# Substitutions in a nanobody against a LuxR-type protein

The target is an HTH luxR-type domain-containing protein from Bacteroidia: MKSTTDIQMSKIPGNSFNDIYTSYYKKSFFFAKSYVHNDLAAEDIASEALIKLWEKLKAEPVEEKYILPLLLTILKNKALDYLKHEEVKRSAFEVMVDWQQQELSIRMSALEACNPDEIFSEEVEKIISATLSTLSEQTRRAFILSRFENKSNKEIAEEMEISIKGVEYHISKALKVLRVTLKDYLPLFYFFFYY

The starting nanobody, numbered sequentially along its chain: QVQLVETGGGLVQAGGSLRLSCAASGRTSDIKTIAWFRQAPGTEREFVALIYDDGTPKYADSVKGRFVISRDNDKNMAYLQMNSLKSEDTAIYYCGAIERYLLFRKVRASSFDYWGQGTQVTVSS

Computed backbone of the complex, before any changes:
Amino acid sequence: MKSTTDIQMSKIPGNSFNDIYTSYYKKSFFFAKSYVHNDLAAEDIASEALIKLWEKLKAEPVEEKYILPLLLTILKNKALDYLKHEEVKRSAFEVMVDWQQQELSIRMSALEACNPDEIFSEEVEKIISATLSTLSEQTRRAFILSRFENKSNKEIAEEMEISIKGVEYHISKALKVLRVTLKDYLPLFYFFFYY
Amino acid sequence: QVQLVETGGGLVQAGGSLRLSCAASGRTSDIKTIAWFRQAPGTEREFVALIYDDGTPKYADSVKGRFVISRDNDKNMAYLQMNSLKSEDTAIYYCGAIERYLLFRKVRASSFDYWGQGTQVTVSS
Repeated sequence: MKSTTDIQMSKIPGNSFNDIYTSYYKKSFFFAKSYVHNDLAAEDIASEALIKLWEKLKAEPVEEKYILPLLLTILKNKALDYLKHEEVKRSAFEVMVDWQQQELSIRMSALEACNPDEIFSEEVEKIISATLSTLSEQTRRAFILSRFENKSNKEIAEEMEISIKGVEYHISKALKVLRVTLKDYLPLFYFFFYY
Repeated sequence: QVQLVETGGGLVQAGGSLRLSCAASGRTSDIKTIAWFRQAPGTEREFVALIYDDGTPKYADSVKGRFVISRDNDKNMAYLQMNSLKSEDTAIYYCGAIERYLLFRKVRASSFDYWGQGTQVTVSS
């Protein structure tokens, strides 16, 4: 029983491209931007990754639990390819000073260490759940509504009967704690929470 | 190990109300999420509502505005107040629980580790 407020879902097997784009573009863009530091490159990487994800889902069934690891694998590889090309290009023209080269190398190493299957595991979800349990009730509620229920700060403020600045405070507080807890899973932090 | 028992099902006229209860026993201190699912004959279990241990609820679109989920952590109880019932609400209602918040994926029955045996709700026209 799908309500009339829900657009009739496509009868095509698997997810439609519009559903994939709506669900994942923002996360994909900010993930890519966190590593490539270039808006146009991040847009290209996000768009190409979603197209590739959609093509793979069309070609064969993929269990829902593997969709996010697959997407992050595609994003990781495209971002790494971009950064490797930037490293080669800048070395060939000697455009960068030493600290810029070291910083680029650090970003590439962080991506290379990313294991998408590990970071979307039930074990990591339990770690995040335990961390959220240490937050105050208001901070936890604001964060979950924002990052997992896709509510705007205005909607959250109305629901919790606090100011919009109060919502921003709670989300910032949660992000600070999660950044520390997820230090070994930074690709997950940038993909799900940093926007 | 956690056991869940549903009560409160029965026969009700369309437009009426019914309140389901889910009692949890055993190692309940780590339960983060309690949810209601329902299953009509020939269908898969359908998400109805969930509630986190801080009282934050989430509802399926089909019941939003008509159903209210609540939780009493001291009594290890969860409740589903069902108002404005329709014939489409006829199903076996199941209480489920897990020891984590549901963060990465859609709310699905396969995510829940503990289940009750279910309670029948029948809405007559």

Every structure and effect described here is predicted by computer rather than measured.

(1) Tyr101Asn, in the binder's CDR3 loop, sends computed binding sharply down. The tyrosine lies against target Ser129, Leu132 and Arg140, and hydrogen-bonds to the arginine. Asparagine is probably too short and polar to cover that surface, although the mutant has no reliable predicted placement to confirm this.

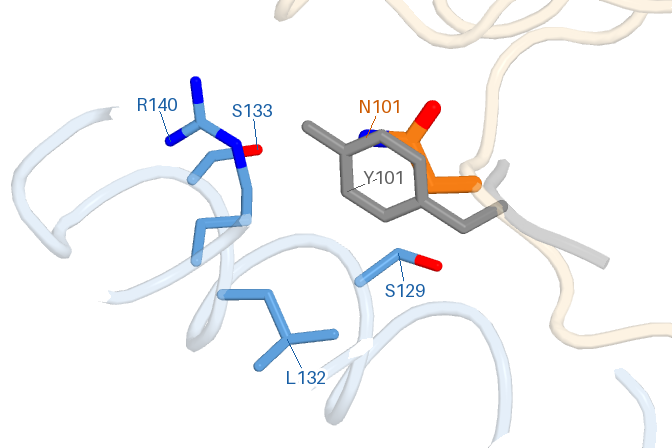
Tyr101Asn overlaid on the parent's pose near target Ser129, Leu132 and Arg140, with the old side chain gray, the new one orange and target residues blue. Dashes in these pictures mark polar contacts in a single prediction; the text goes by what most predictions agree on, which may be fewer bonds.

(2) Phe104Leu, also in CDR3, leaves computed binding about level and is not kept. Leucine retains contact with target Ile128 and a backbone hydrogen bond to Glu125, but trades Phe120, Leu188 and Phe192 for Phe148 as the binder shifts. This greasy patch seems to accept either hydrophobic side chain.

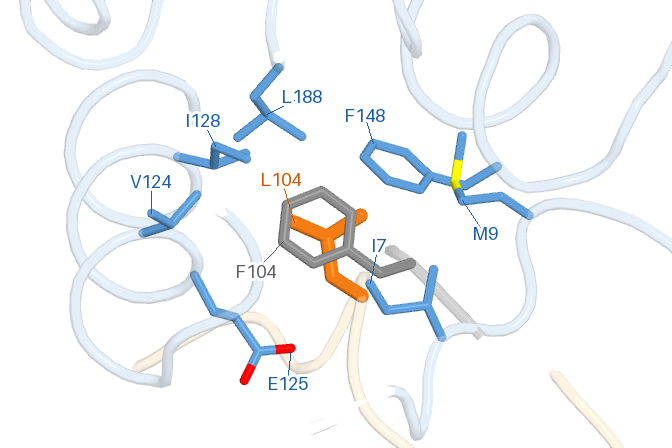
Phe104Leu with target Glu125, Ile128, Phe148 and Leu188.

(3) With Lys58Ile in CDR2 and Leu103Val in CDR3, the modelled interface deteriorates. In the parent sequence, Lys58 forms a salt bridge with target Glu149, while Leu103 nestles among target Glu125, Ile128, Leu132 and Phe148. Either the lost charge or valine's shorter reach could be responsible, and the mutant's own contacts are uncertain.

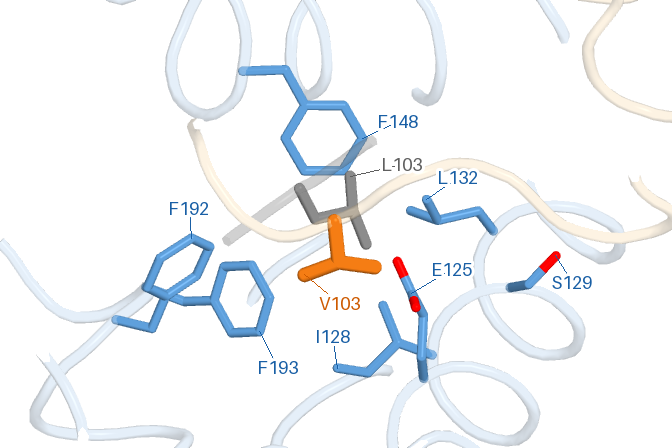
Leu103Val among target Ile128, Leu132 and Phe148.

(4) The CDR2 mutant Asp53Gly is expected to be a weaker binder. The aspartate only grazes target Arg140 and the mutant cannot be placed reliably, so contacts explain little. Glycine may make the loop too flexible.

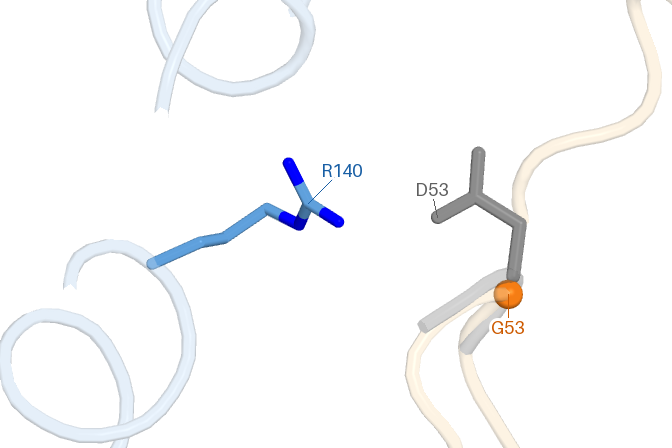
Asp53Gly beside target Arg140.

(5) Computed binding goes down with Leu103Trp. Tryptophan keeps the hydrophobic character, but its double ring may be too bulky for the space leucine fills between target Ile128, Leu132 and Phe148. How this mutant would sit remains unclear.

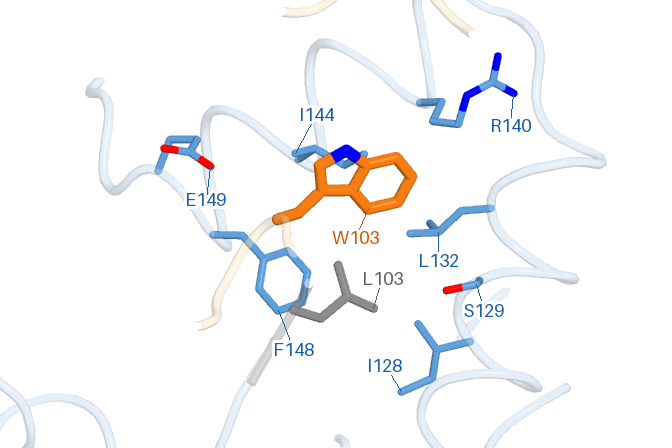
Leu103Trp overlaid on the parent's pose, with target Ile128, Leu132, Ile144 and Phe148.

(6) Leu103Asn makes the modelled interface deteriorate severely, and no dependable arrangement emerges. Asparagine is close to leucine in size, which points to polarity as the problem: the target's hydrophobic side chains offer an amide no hydrogen-bonding partners.

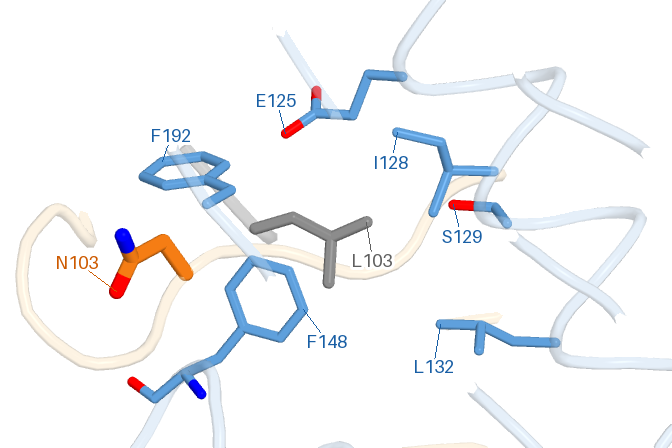
Leu103Asn overlaid on the parent's pose, with target Ile128, Leu132 and Phe148.

(7) With Arg100Tyr in CDR3, computed binding goes up. Arginine's salt bridges to target Glu122 and Glu125 give way to a hydrogen bond with Glu122 and packing against Lys126. Binder Arg105 also gains a backbone hydrogen bond to target Glu125. The ring may suit this helical surface better than a flexible, charged chain does. Tyr100 joins the parent sequence.

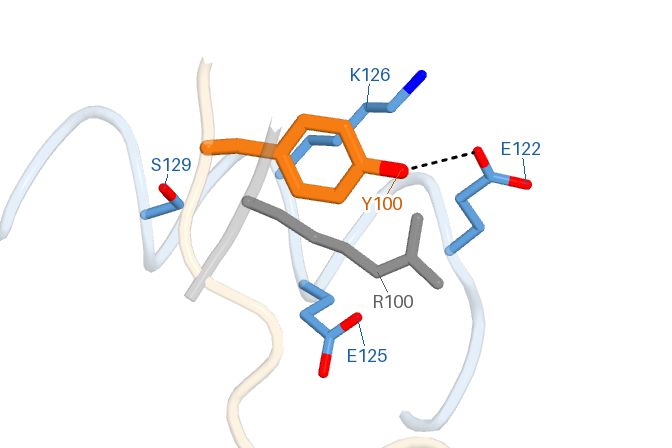
Arg100Tyr with target Glu122, Glu125 and Lys126.

(8) Thr56Ile, in CDR2, improves the modelled interface. Threonine only brushes target Arg141, Ile144 and Leu145, whereas isoleucine rests against all three and Glu149. The larger nonpolar side chain appears to fill an underused patch, outweighing the loss of a salt bridge that binder Asp53 makes with target Arg140 in the current parent. Ile56 is carried forward.

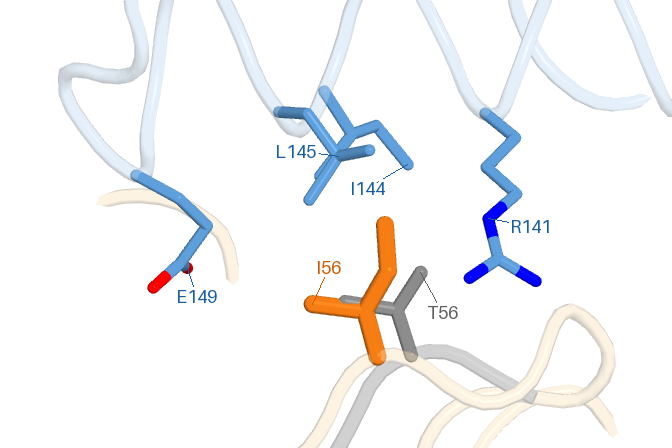
Thr56Ile with target Arg141, Ile144, Leu145 and Glu149.

(9) Arg108Lys, in CDR3, makes little difference to computed binding. In the parent sequence the arginine sits near the like charge of target Lys65, while the lysine makes no lasting contact. The position seems to contribute little, and Arg108 stays.

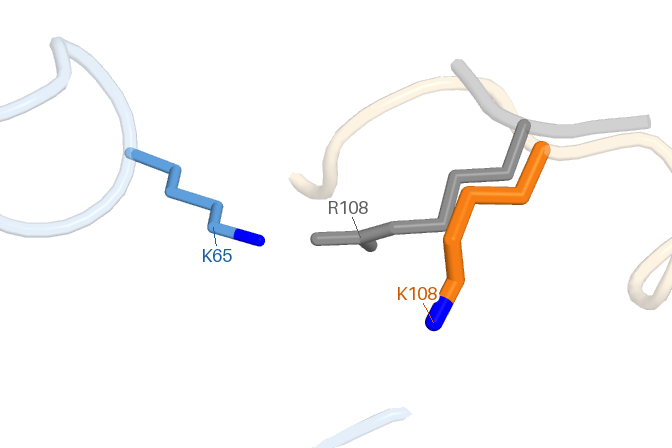
Arg108Lys with target Lys65.

(10) Pairing Tyr52Ile with Lys58Gly in CDR2 is expected to give a weaker binder. Isoleucine preserves the tyrosine's contact with target Ile144, but glycine gives up the lysine's contact with target Glu149. Binder Asp54 also ends up near the like charge of target Glu137, and binder Arg105 loses its hold on target Glu122 and Glu125. Neither substitution can be blamed alone.

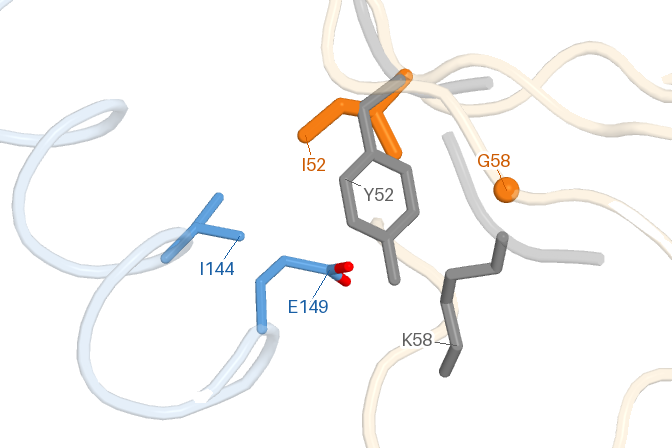
Tyr52Ile and Lys58Gly with target Ile144 and Glu149.

(11) Computed binding holds roughly steady with Asp54Phe in CDR2. The ring keeps the aspartate's contacts with target Arg141 and adds Glu137, Arg140 and Ile144. However, binder Tyr52 loses target Ile144, and binder Tyr101 and Leu103 both lose target Leu132. The gains and losses may cancel, and the substitution is not kept.

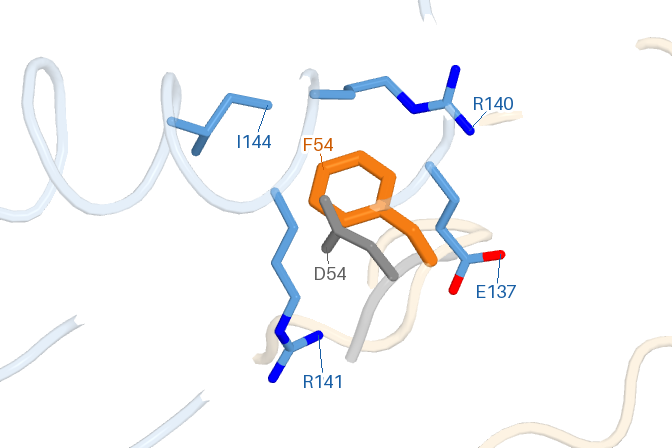
Asp54Phe with target Glu137, Arg140, Arg141 and Ile144.

(12) When Leu102Pro and Ser110Glu enter CDR3 together, the modelled interface improves. The contacts do not show why: binder position 102 only skims target Glu125 before and after, and position 110 has no consistent partner. Proline might stiffen the loop in a useful shape, but its effect cannot be separated from the glutamate's. Both join the parent sequence.

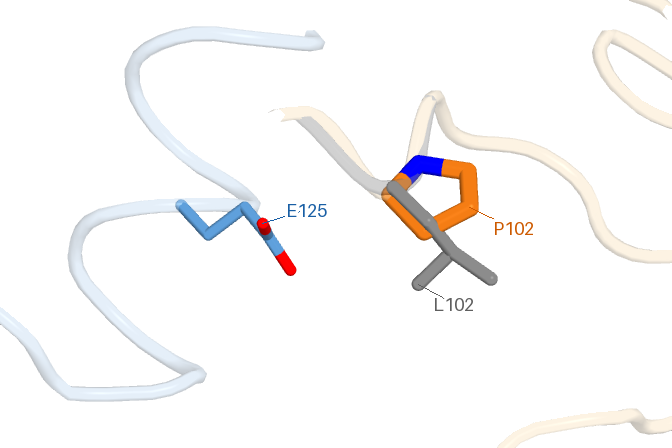
Leu102Pro beside target Glu125.

(13) The mutant carrying Ile56Gly and Tyr101Trp is expected to be a much weaker binder. Glycine abandons isoleucine's packing against target Arg141, Ile144, Leu145 and Glu149. Tryptophan keeps the backbone hydrogen bond to target Ser129 and still touches Arg140, but lacks the tyrosine's hydrogen bond to it. Either loss, or both, could account for the drop.

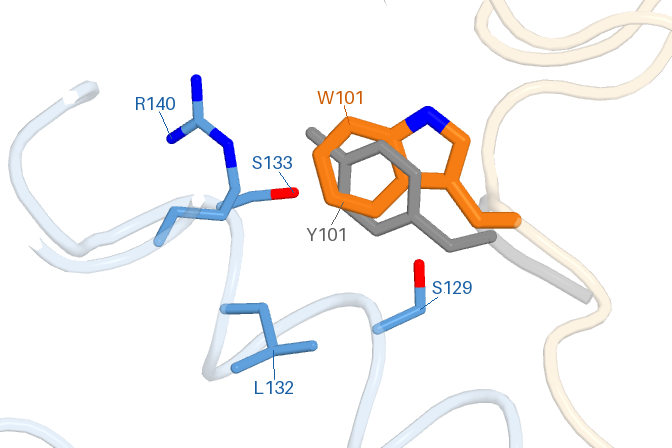
Tyr101Trp with target Ser129, Leu132 and Arg140.

(14) Asp53Gln with Leu103Glu takes computed binding steeply down. In this parent, Asp53 forms a salt bridge with target Arg140, and Leu103 contacts target Ile128, Leu132, Ile144 and Phe148. The mutant's placement is uncertain, but neutralizing the aspartate and putting a charge into a hydrophobic site are both plausible costs.

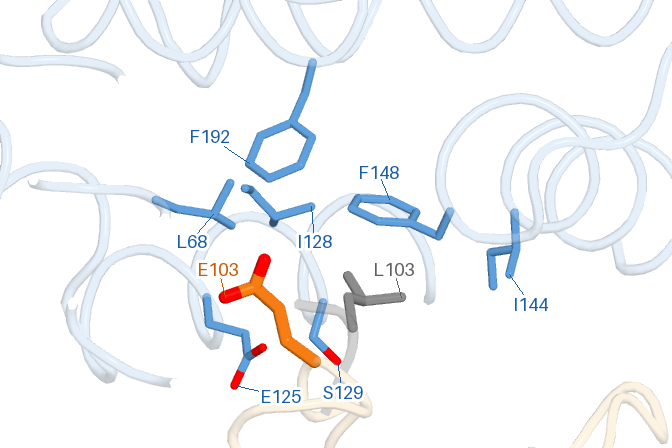
Leu103Glu overlaid on the parent's pose, with target Ile128, Ile144 and Phe148.

(15) Tyr100Pro causes the modelled interface to deteriorate greatly. The tyrosine's hydrogen bond to target Glu122 and its packing against Lys126 and Ser129 disappear, and proline touches only Glu125. Proline lacks the ring's reach and hydroxyl group, and may also distort the loop.

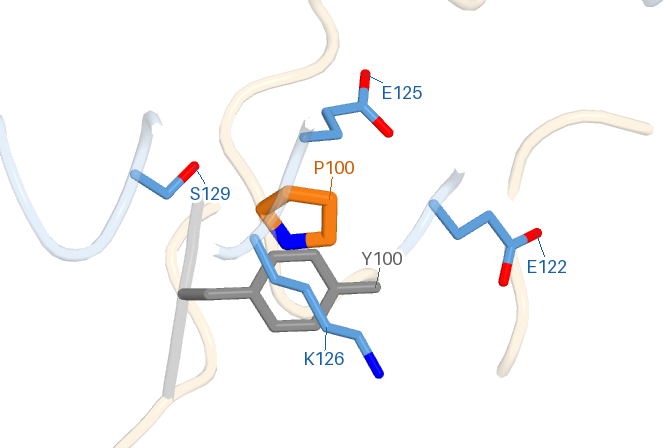
Tyr100Pro with target Glu122, Glu125, Lys126 and Ser129.

The best design overall carries Thr56Ile, Arg100Tyr, Leu102Pro and Ser110Glu. It is expected to be a much stronger binder than the starting nanobody, though its interface is predicted with only moderate confidence.

Its sequence is: QVQLVETGGGLVQAGGSLRLSCAASGRTSDIKTIAWFRQAPGTEREFVALIYDDGIPKYADSVKGRFVISRDNDKNMAYLQMNSLKSEDTAIYYCGAIEYYPLFRKVRAESFDYWGQGTQVTVSS

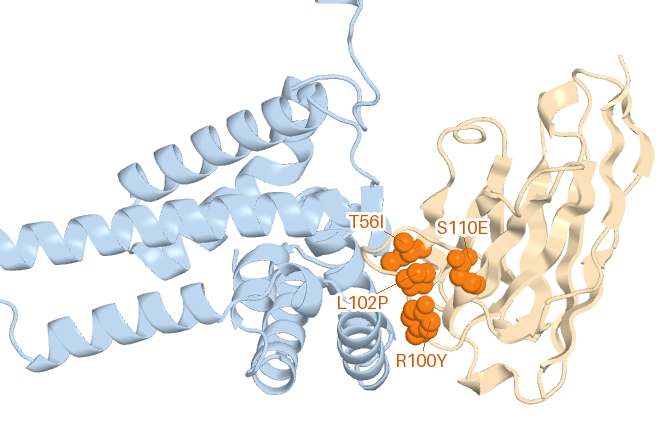
The final complex, with the target pale blue, the binder pale orange and the substituted side chains as orange spheres.

Against this target, the predictions favor a CDR3 that lays aromatic and hydrophobic side chains along the helices. Tyrosines at binder positions 100 and 101 combine packing with hydrogen bonds to target Glu122 and Arg140, respectively. Binder position 103 prefers leucine, a medium-sized hydrophobe, against target Ile128, Leu132, Ile144 and Phe148, while position 104 accepts phenylalanine or leucine. Backbone hydrogen bonds tie binder residues 103 to 105 to target Glu125, and binder Pro102 and Glu110 are favored as a pair.

In CDR2, the predictions favor isoleucine at 56, covering target Ile144 and Leu145, and aspartate at 53, near target Arg140. Binder positions 54 and 108 each tolerate the one alternative tried. Avoid polar or oversized residues at 103, asparagine at 101, proline at 100 and glycine at 53. Keeping binder Lys58 also looks prudent, though it is only ever replaced alongside another substitution.